# Redesigning a minibinder against a Tir chaperone family protein

The target was a Tir chaperone family protein from Nitratidesulfovibrio.

Target sequence: MSIMRTTAEAIASAAGWKPPVPVGQPGDATGGRYLFRLDGGLDMELLSPDGRMCILRGKVGDLPADENAANALLAECARRAVARARTRGAVLTLEDGALVLFRQLSPEEAASPDEAPRKAGEFLNDLAWWRGRVQAQSAGGDRSGNGGGAGGYDARFAGMSATWLSGR

Starting minibinder: MSEIEKYEKYFDLLKRVYFYVIEKNGGGEDNFFDALKDPEVRRMFREASRKYDFSFLLEEFLEEIEEELEE

A model of the two together, with the target as the first chain:
Amino acid sequence: MSIMRTTAEAIASAAGWKPPVPVGQPGDATGGRYLFRLDGGLDMELLSPDGRMCILRGKVGDLPADENAANALLAECARRAVARARTRGAVLTLEDGALVLFRQLSPEEAASPDEAPRKAGEFLNDLAWWRGRVQAQSAGGDRSGNGGGAGGYDARFAGMSATWLSGR
Amino acid sequence: MSEIEKYEKYFDLLKRVYFYVIEKNGGGEDNFFDALKDPEVRRMFREASRKYDFSFLLEEFLEEIEEELEE
């Protein structure tokens, strides 16, 4: 069993999801990726480019078409990415006009039935946080941890399985 | 170069450093800040900062790390 499949199965089992089925390149033995689709468009990909470690990847959002809005968003994201680097294992990137979050799982973490789901939950919390910040800035409203624009955000977490979201 | 292209270079640099640290440490490192303890990483950031005018984003963190290492 590949490390990517082992990791995907551990995550799905911990979350109570159906056994995972890979998506991607049908001619490649490593098969592309596993995709976990959650409510509210919170999607997480699992990849293993070298077959030993795993990468969690999720789209945060597209850059707005307006250049001034895109520049303002990027400036804020760049500052916040550096500030969060002290306490988080996920890294924000910009790929083809989209902000993307990813995190590496070491081979030990990926193979662990306890660590892999816990790290996936941490990653999903980080991804949701970033998506909320980007959505709030695009809507022109103030950021809120529990109010206004984040209200649907909290309901989204309340509707998700708690087995993989830390403290939710 | 446009502002968006500058940010593309900035985020590309963050990604390159992340993987550099993982390769150097055998995949055990969980955060980007520990990567900044490597003087080669700090040199890469300072060089890119000057070339692409990112100094306002990184200098405070680089300074803080250097203060910690003097202990």
């Amino acid at each position: 069993m590949s490390i990517m499949r082992t990791t995907a199965e551990a995550i799905a089992s911990a979350a109570g999801w159906k056994p995972p089925v890979p998506v991607g390149q049908p001619g490649d033995a490593t098969g592309g990726r596993y995709l976990f689709r959650l409510d509210g468009g919170l999607d997480m990909e699992l990849l293993s480019p070298d077959g030993r470690m795993c990468i969690l990847r999720g789209k945060v959002g597209d850059l707005p078409a307006d250049e001034n809005a895109a520049n303002a968003l990027l400036a804020e994201c760049a500052r916040r990415a550096v500030a969060r680097a002290r306490t988080r294992g996920a890294v924000l990137t910009l790929e083809d006009g989209a902000l993307v979050l990813f995190r590496q799982l070491s081979p030990e973490e990926a193979a662990s039935p306890d660590e892999a789901p816990r790290k996936a939950g941490e990653f999903l919390n980080d991804l949701a946080w970033w998506r909320g910040r980007v959505q709030a800035q695009s809507a022109g409203g103030d950021r809120s941890g529990n109010g206004g624009g984040a209200g649907g955000y909290d309901a989204r977490f309340a509707g998700m399985s708690a087995t993989w979201l830390s403290g939710r | 170069m446009s502002e968006i292209e500058k940010y593309e270079k900035y985020f590309d640099l963050l990604k390159r450093v992340y993987f550099y640290v993982i390769e150097k440490n055998g995949g055990g490192e969980d955060n980007f800040f520990d990567a900044l303890k490597d003087p080669e990483v700090r040199r890469m950031f300072r060089e890119a900062s000057r070339k692409y005018d990112f100094s306002f984003l990184l200098e405070e963190f680089l300074e803080e790390i250097e203060e910690e290492l003097e202990e």

All structures and binding changes described here came from a computer model's assessment of predicted interfaces, and none was measured.

## Trial 1: F11Y + K15N

The starting design served as the first reference, the best design so far. In its first helix, Phe11 lay against the target's Cys77, Ala78 and strand residues Leu92, Thr93 and Leu94. The binder's Lys15 touched target Thr93 and Phe102 and formed a salt bridge with Glu95.

The calculation disfavored the pair and could not place the binder reliably. A hydroxyl may be unwelcome in that largely nonpolar patch, and asparagine lacks lysine's reach and charge, so either swap could have been responsible.

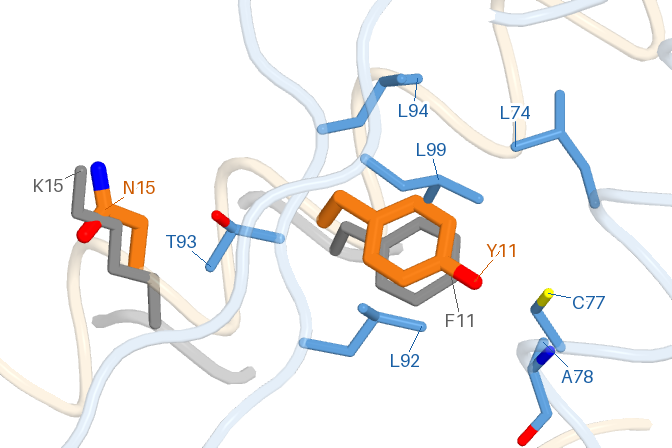
F11Y + K15N near target Cys77, Ala78 and Leu92 to Leu94, with old side chains gray, new ones orange and target residues blue. The close-ups each come from a single predicted structure, whose polar contacts are dashed; only those that persist from model to model count as bonds in the text.

## Trial 2: Y10Q + N31Y + E68Q

The binder's Tyr10 rested on target Ala78 and hydrogen-bonded to its backbone. Asn31, in a binder loop, grazed target Ala85 and Arg88, while Glu68 in the fourth helix paired with target Arg86.

Predicted affinity fell, and the docking became uncertain. Losing an aromatic ring and a charge partner for Arg86 were both plausible costs.

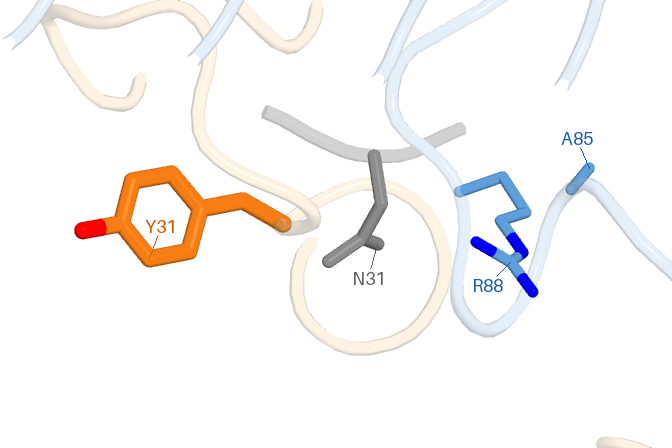
N31Y beside target Ala85 and Arg88.

## Trial 3: I4R + F61L

Near the binder's N-terminus, Ile4 touched target Leu74. Phe61, in the fourth helix, covered target Val82 and Arg86.

Predicted affinity stayed about level, and the reference stood. Arg4 reached target Leu63 in place of Leu74, while the smaller Leu61 kept Val82 but lost Arg86. Both swaps may have been neutral, or a gain may have canceled a loss.

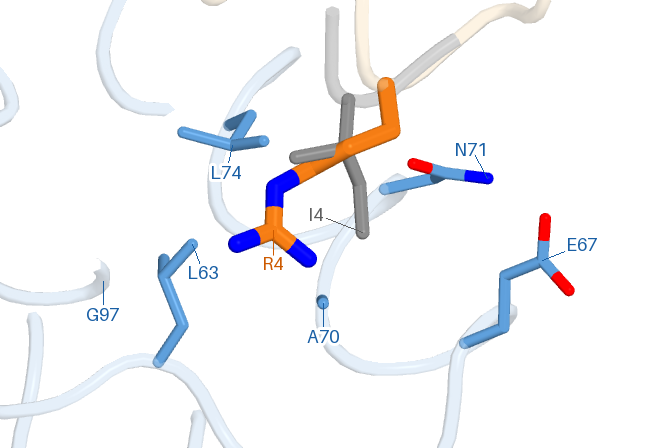
I4R among target Leu63, Glu67, Asn71 and Leu74.

## Trial 4: Y7N + N31L + F61N

The binder's Tyr7 spread across Leu74, Ala75 and Ala78 on a target helix. Asn31 sat lightly against target Ala85 and Arg88, and Phe61 against Val82 and Arg86.

This combination was disfavored by the calculation, with no dependable binding mode. Two broad rings had become short polar amides, which probably left nonpolar target surface poorly covered.

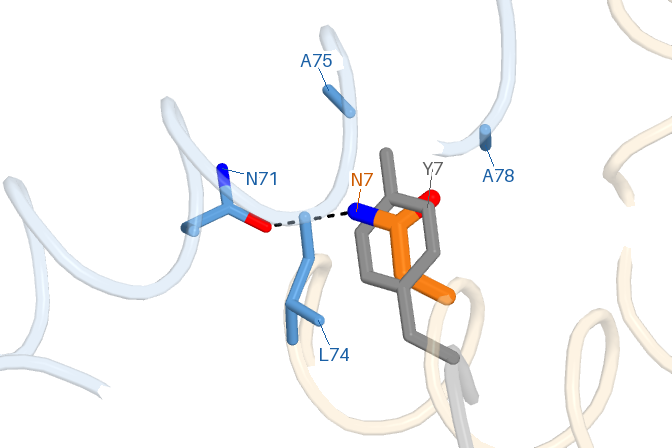
Y7N facing target Leu74, Ala75 and Ala78.

## Trial 5: E3V + I4L + K15N

These swaps all lay in the binder's first helix, where Glu3 met target Asn71, Ile4 met Leu74, and Lys15 contacted Thr93, Phe102 and Glu95.

Predicted affinity dropped, and the model settled on no clear complex. K15N had now appeared in two disfavored designs, suggesting that lysine's length or charge mattered, though it was never tested alone.

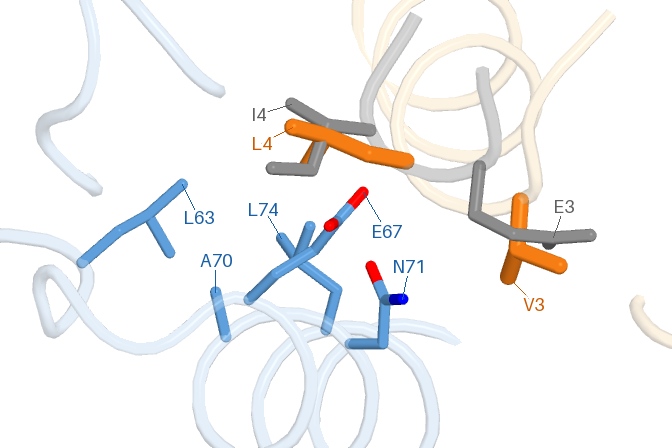
I4L + E3V near target Leu63, Asn71 and Leu74.

## Trial 6: Y10F + K24R + S55D

The binder's Tyr10 contacted target Ala78 through both packing and a backbone hydrogen bond. Lys24 in the first helix and Ser55 in the fourth had no lasting contact with the target.

The calculation was essentially indifferent, so the reference remained. Phe10 still sat on Ala78 without the hydrogen bond, which suggested that the hydroxyl was dispensable. Arg24 and Asp55 stayed clear of the target. Elsewhere, binder Phe32 picked up target Val91, while Leu57 and Phe61 lost target Arg79 and Arg86, respectively.

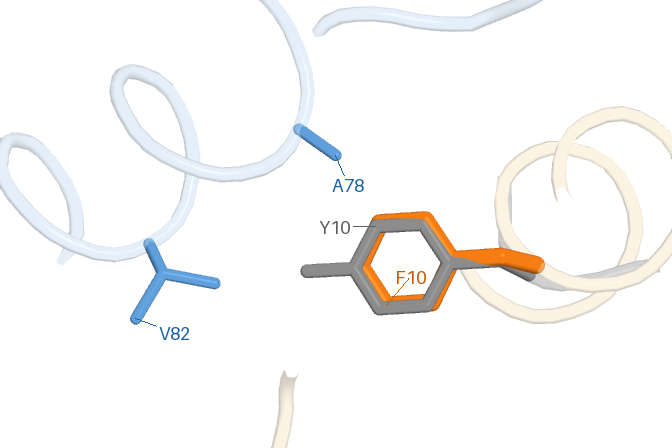
Y10F beside target Ala78 and Val82.

## Trial 7: Y7L + G27L

The binder's Tyr7 covered target Leu74, Ala75 and Ala78, and Gly27, in a binder loop, just brushed target Gln104 and Ser106.

Predicted affinity declined, leaving the binder without a trustworthy position. Like asparagine, leucine may have been too small to replace the ring, although the loop might also have needed glycine's backbone freedom.

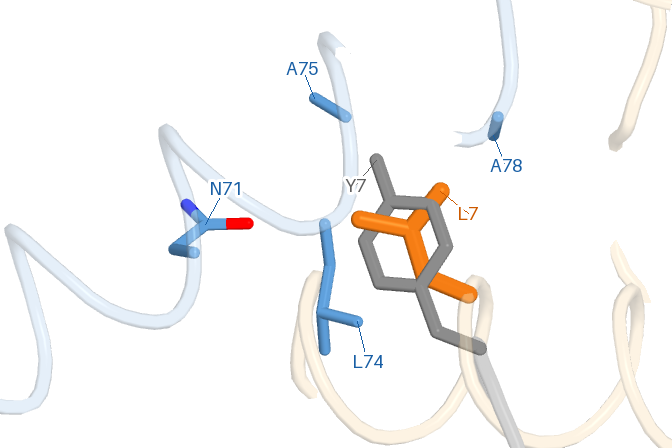
Y7L against target Leu74, Ala75 and Ala78.

## Trial 8: Y10R + F61H

Both swaps replaced binder aromatics facing the same target helix: Tyr10 on Ala78, and Phe61 on Val82 and the nearby loop residue Arg86.

The pair was disfavored by the calculation and gave no convincing complex. Arginine and histidine are more polar, and probably made poorer partners for alanine and valine.

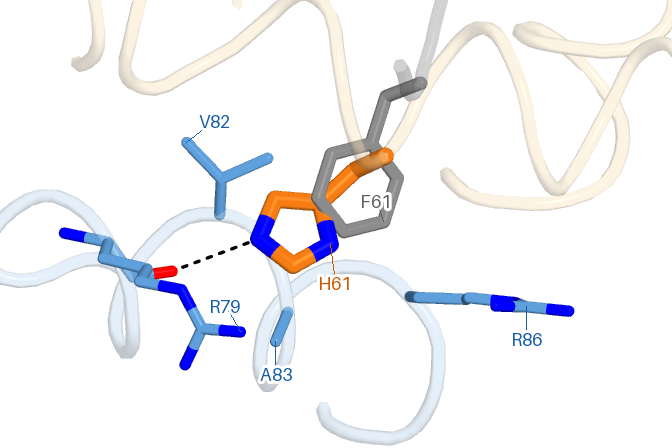
F61H near target Arg79, Val82 and Arg86.

## Trial 9: I4R + E8Q

The binder's Ile4 touched target Leu74, and one helical turn along, Glu8 leaned on target Leu94.

Predicted affinity rose, and this design became the reference. Arg4 again reached target Leu63. Gln8 kept the Leu94 contact and added a hydrogen bond to its backbone, as did the backbone of binder Gly28 to target Gln104. Glutamine can donate a hydrogen bond where glutamate cannot, and it puts no charge against the leucine. That made E8Q an attractive explanation, but neither swap was isolated.

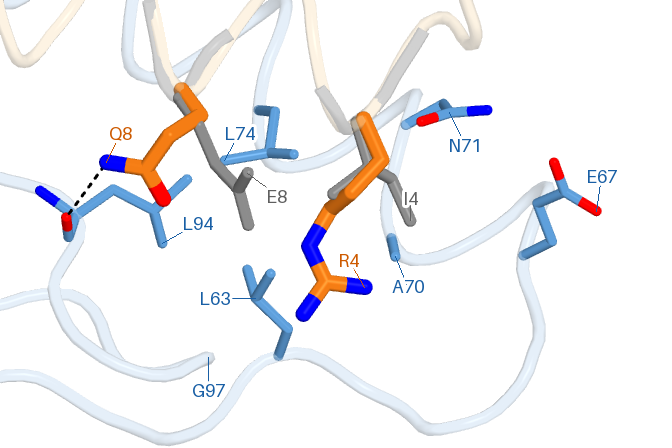
I4R + E8Q with target Leu63, Leu74 and Leu94.

## Trial 10: Q8K + Y10R

In the new reference, binder Gln8 touched target Leu94 and hydrogen-bonded to its backbone, and Tyr10 did the same with Ala78.

Predicted affinity fell steeply, and no reliable arrangement emerged. Both swaps brought positive charge to nonpolar target residues, where shedding water would probably be costly.

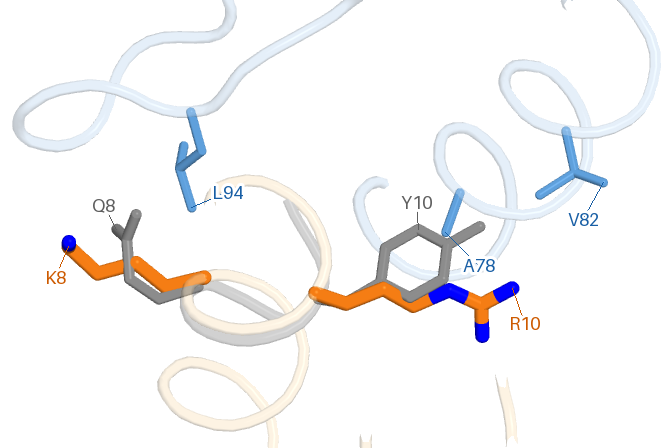
Y10R + Q8K near target Ala78, Val82 and Leu94.

## Trial 11: Y18K + F32I

The binder's Tyr18, in the first helix, lay on target Val91 and Gln104 and hydrogen-bonded to the backbones of Gly89 and Gln104. Phe32, in the second helix, touched target Ala85.

The calculation disfavored the result. Lys18 kept Gly89 and Val91 but lost Gln104 and came close to the like-charged target Arg103, while Ile32 still met Ala85. Binder Tyr10 and Gly28 also lost their hydrogen bonds, and Leu57 lost target Arg79. Repulsion and the thinner hold on Gln104 may both have contributed in this setting.

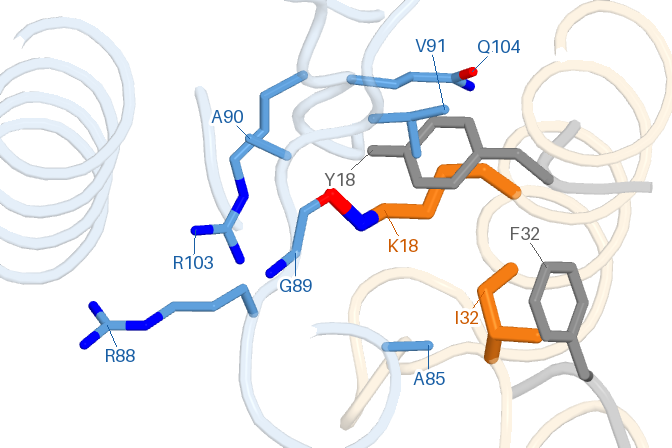
Y18K + F32I among target Ala85, Gly89, Val91, Arg103 and Gln104.

## Trial 12: Y10F + F32V + F45M

The binder's Tyr10 was hydrogen-bonded to target Ala78 and lay against it, and Phe32 touched target Ala85. Phe45, in the third helix, made no persistent target contact.

This set was favored by the calculation and carried forward. Phe10 now spanned Ala78 and Val82, Val32 only skimmed Ala85, and Met45 remained off the interface. A purely nonpolar ring seemed well matched to that surface, but Y10F had been part of a neutral result in trial 6, so the other swaps or the changed background may have mattered.

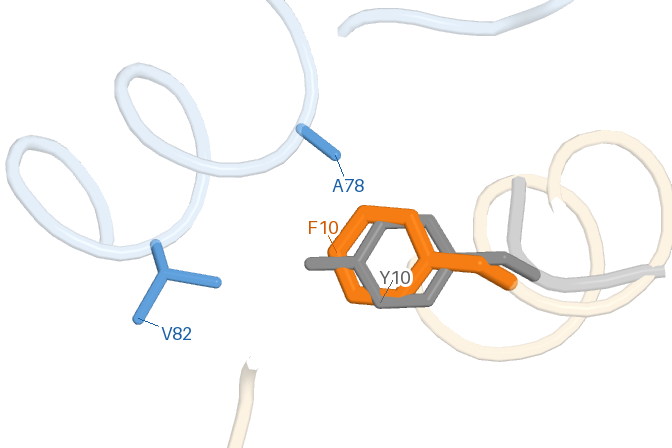
Y10F over target Ala78 and Val82.

## Trial 13: E3V + Y7T + F19A

Along the binder's first helix, Glu3 touched target Asn71, Tyr7 covered Leu74, Ala75 and Ala78, and Phe19 met Phe102.

The calculation strongly disfavored these swaps and could not dock the binder with any certainty. Shrinking two aromatics probably removed too much contact surface. Every smaller replacement for Tyr7 had now fared poorly, always in company with other swaps.

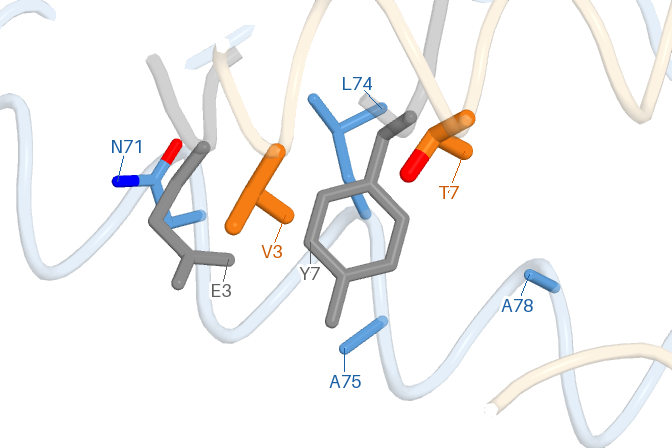
Y7T + E3V beside target Asn71, Leu74, Ala75 and Ala78.

## Trial 14: V32I + L57F

The binder's Val32 made only glancing contact with target Ala85, and Leu57, in the fourth helix, rested on target Ala78.

Predicted affinity went down. Yet Ile32 sat more fully on Ala85, and Phe57 extended over Ala78, Arg79 and Val82. Binder Tyr18 lost its hydrogen bond to target Gly89, so the extra bulk may have nudged the binder out of its fit.

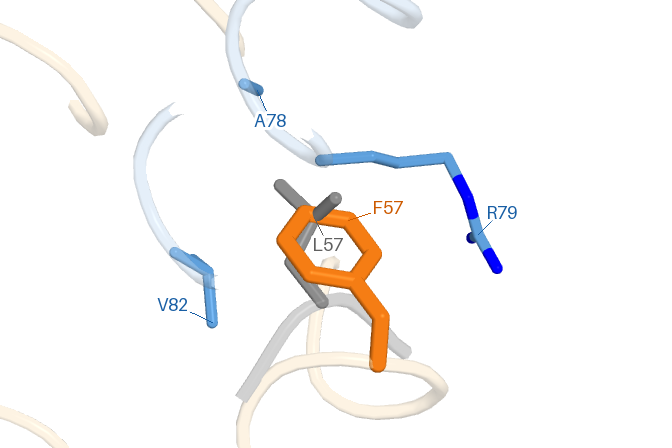
L57F against target Ala78, Arg79 and Val82.

## Trial 15: F33L + F61Y

The binder's Phe33, in the second helix, touched target Arg86, as did Phe61, which also covered Val82.

The calculation disfavored this pair. Leu33 and Tyr61 kept the same target partners, so the contacts did not explain the decline.

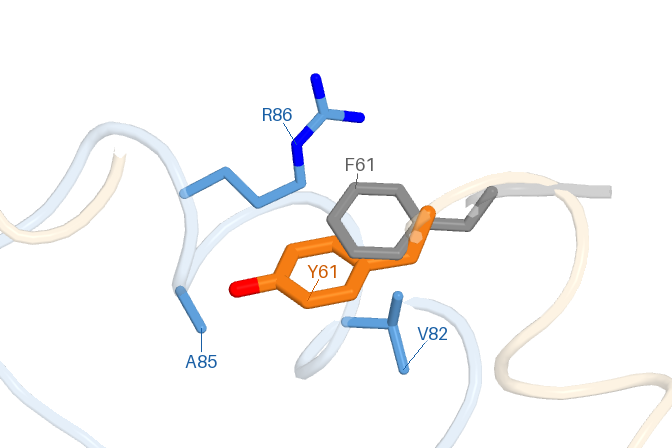
F61Y near target Val82, Ala85 and Arg86.

## Trial 16: L14M + Y18K + I22F

In the binder's first helix, Leu14 grazed target Ala81 and Val91, and Ile22 touched target Gln104. Tyr18 contacted target Val91, Phe102 and Gln104, with hydrogen bonds to the backbones of Gly89 and Gln104.

Predicted affinity climbed, making this the next reference. Phe22 spread over target Met53, Gln104, Leu105 and Ser106. Lys18 retained Gly89 and Val91, this time without the close approach to Arg103, and Met14 brushed Ala85 and Val91. Binder Phe19 gained target Gln104, while Phe11 lost Thr93. The broad footprint of Phe22 was the likeliest benefit, and may have offset what Lys18 gave up.

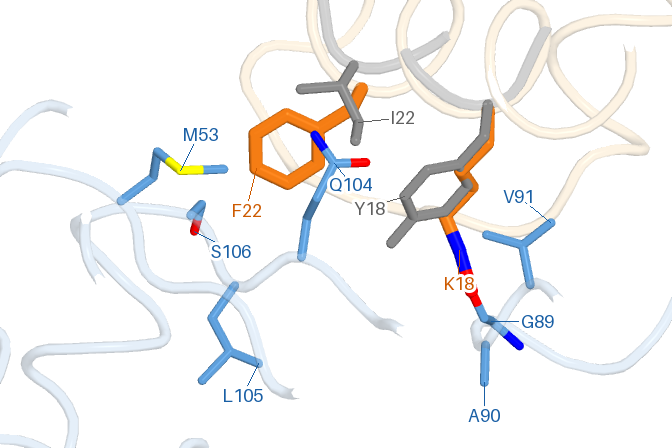
Y18K + I22F among target Met53, Gly89, Val91 and Gln104 to Ser106.

## Trial 17: F19V + S49A

The binder's Phe19 lay against the target's strand residues Phe102 and Gln104. Ser49, in the third helix, had no stable target partner.

The calculation favored both swaps together, and they joined the reference. Val19 only grazed the same residues and Ala49 touched none steadily, so their contacts offered no explanation. Alanine may have steadied the helix, or valine may have eased crowding near Phe22.

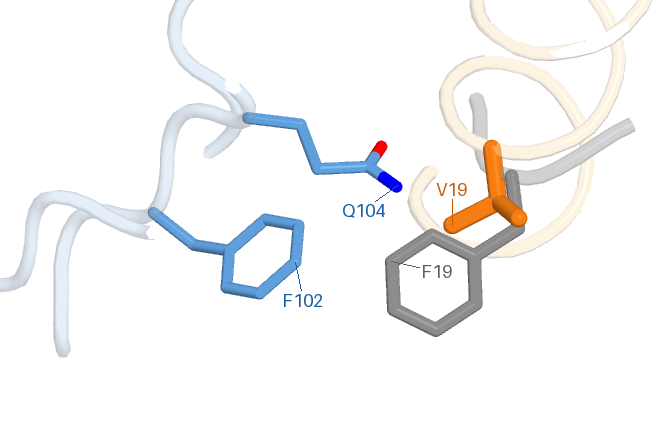
F19V beside target Phe102 and Gln104.

## Trial 18: E59G + F61L

In the binder's fourth helix, Glu59 had no regular contact with the target, while Phe61 covered target Val82, Ala85 and Arg86.

Predicted affinity fell, and the reference was kept. Leu61 held only Val82, and binder Ile65 also lost Arg86. Binder Lys18 shifted its hydrogen bond from the backbone of target Arg88 to Gly89, and Val19 settled onto Phe102. Since F61L had been tolerated in trial 3, the helix-weakening glycine may have shared the blame with the lost coverage.

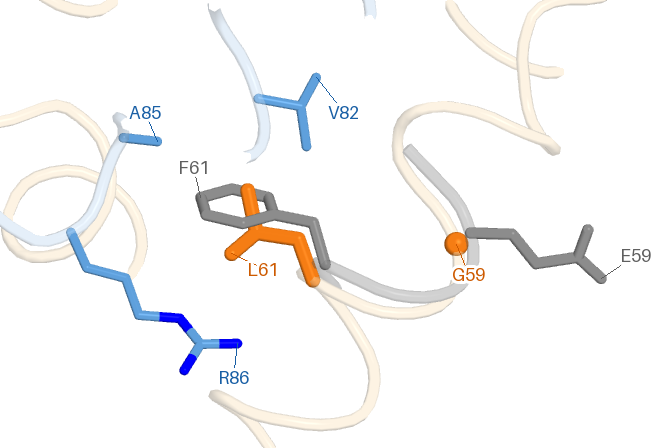
F61L + E59G with target Val82, Ala85 and Arg86.

## What this target wants from a binder

The best design came from trial 17 and carried I4R + E8Q + Y10F + L14M + Y18K + F19V + I22F + F32V + F45M + S49A. Its predicted affinity was far above that of the start, and its interface was modelled with confidence.

Final sequence: MSEREKYQKFFDLMKRVKVYVFEKNGGGEDNVFDALKDPEVRRMMREAARKYDFSFLLEEFLEEIEEELEE

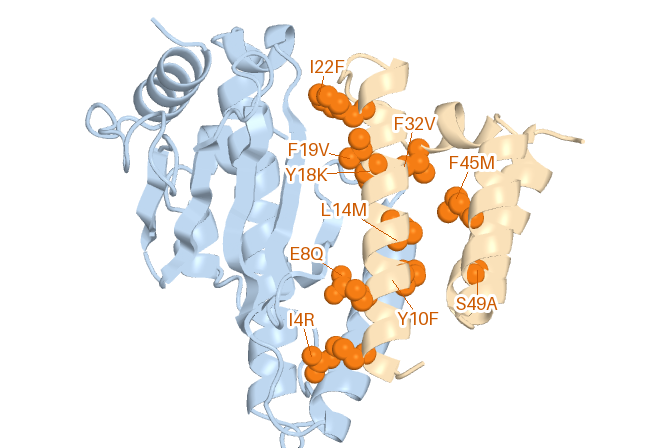
The final complex, with the target pale blue, the binder pale orange and side chains that differ from the start as orange spheres.

The predictions favored a first helix with aromatic rings at binder positions 7, 10 and 11, covering the target's nonpolar surface from Leu74 to Val82 and its strand residues Leu92 and Leu94. They also favored phenylalanine at 22, reaching target Met53 and Gln104 to Ser106. The accompanying polar binder residues were Arg4 against target Leu63, a neutral Gln8 bonding to the Leu94 backbone, a long Lys15 over Thr93 and Phe102, and Lys18 bonding to the Arg88 backbone. On the binder's fourth helix, the preferred design kept Leu57 on target Ala78 and Arg79, Phe61 across Val82, Ala85 and Arg86, and an acidic Glu68 paired with Arg86.

The predictions argued against smaller residues at binder position 7, positive charge at 8 or 10, asparagine at 15, and more polar side chains at 11 or 61. Added bulk at 32 and 57 was disfavored, while valine sufficed at 19 and 32. Because every trial combined swaps, each of these preferences remained an inference.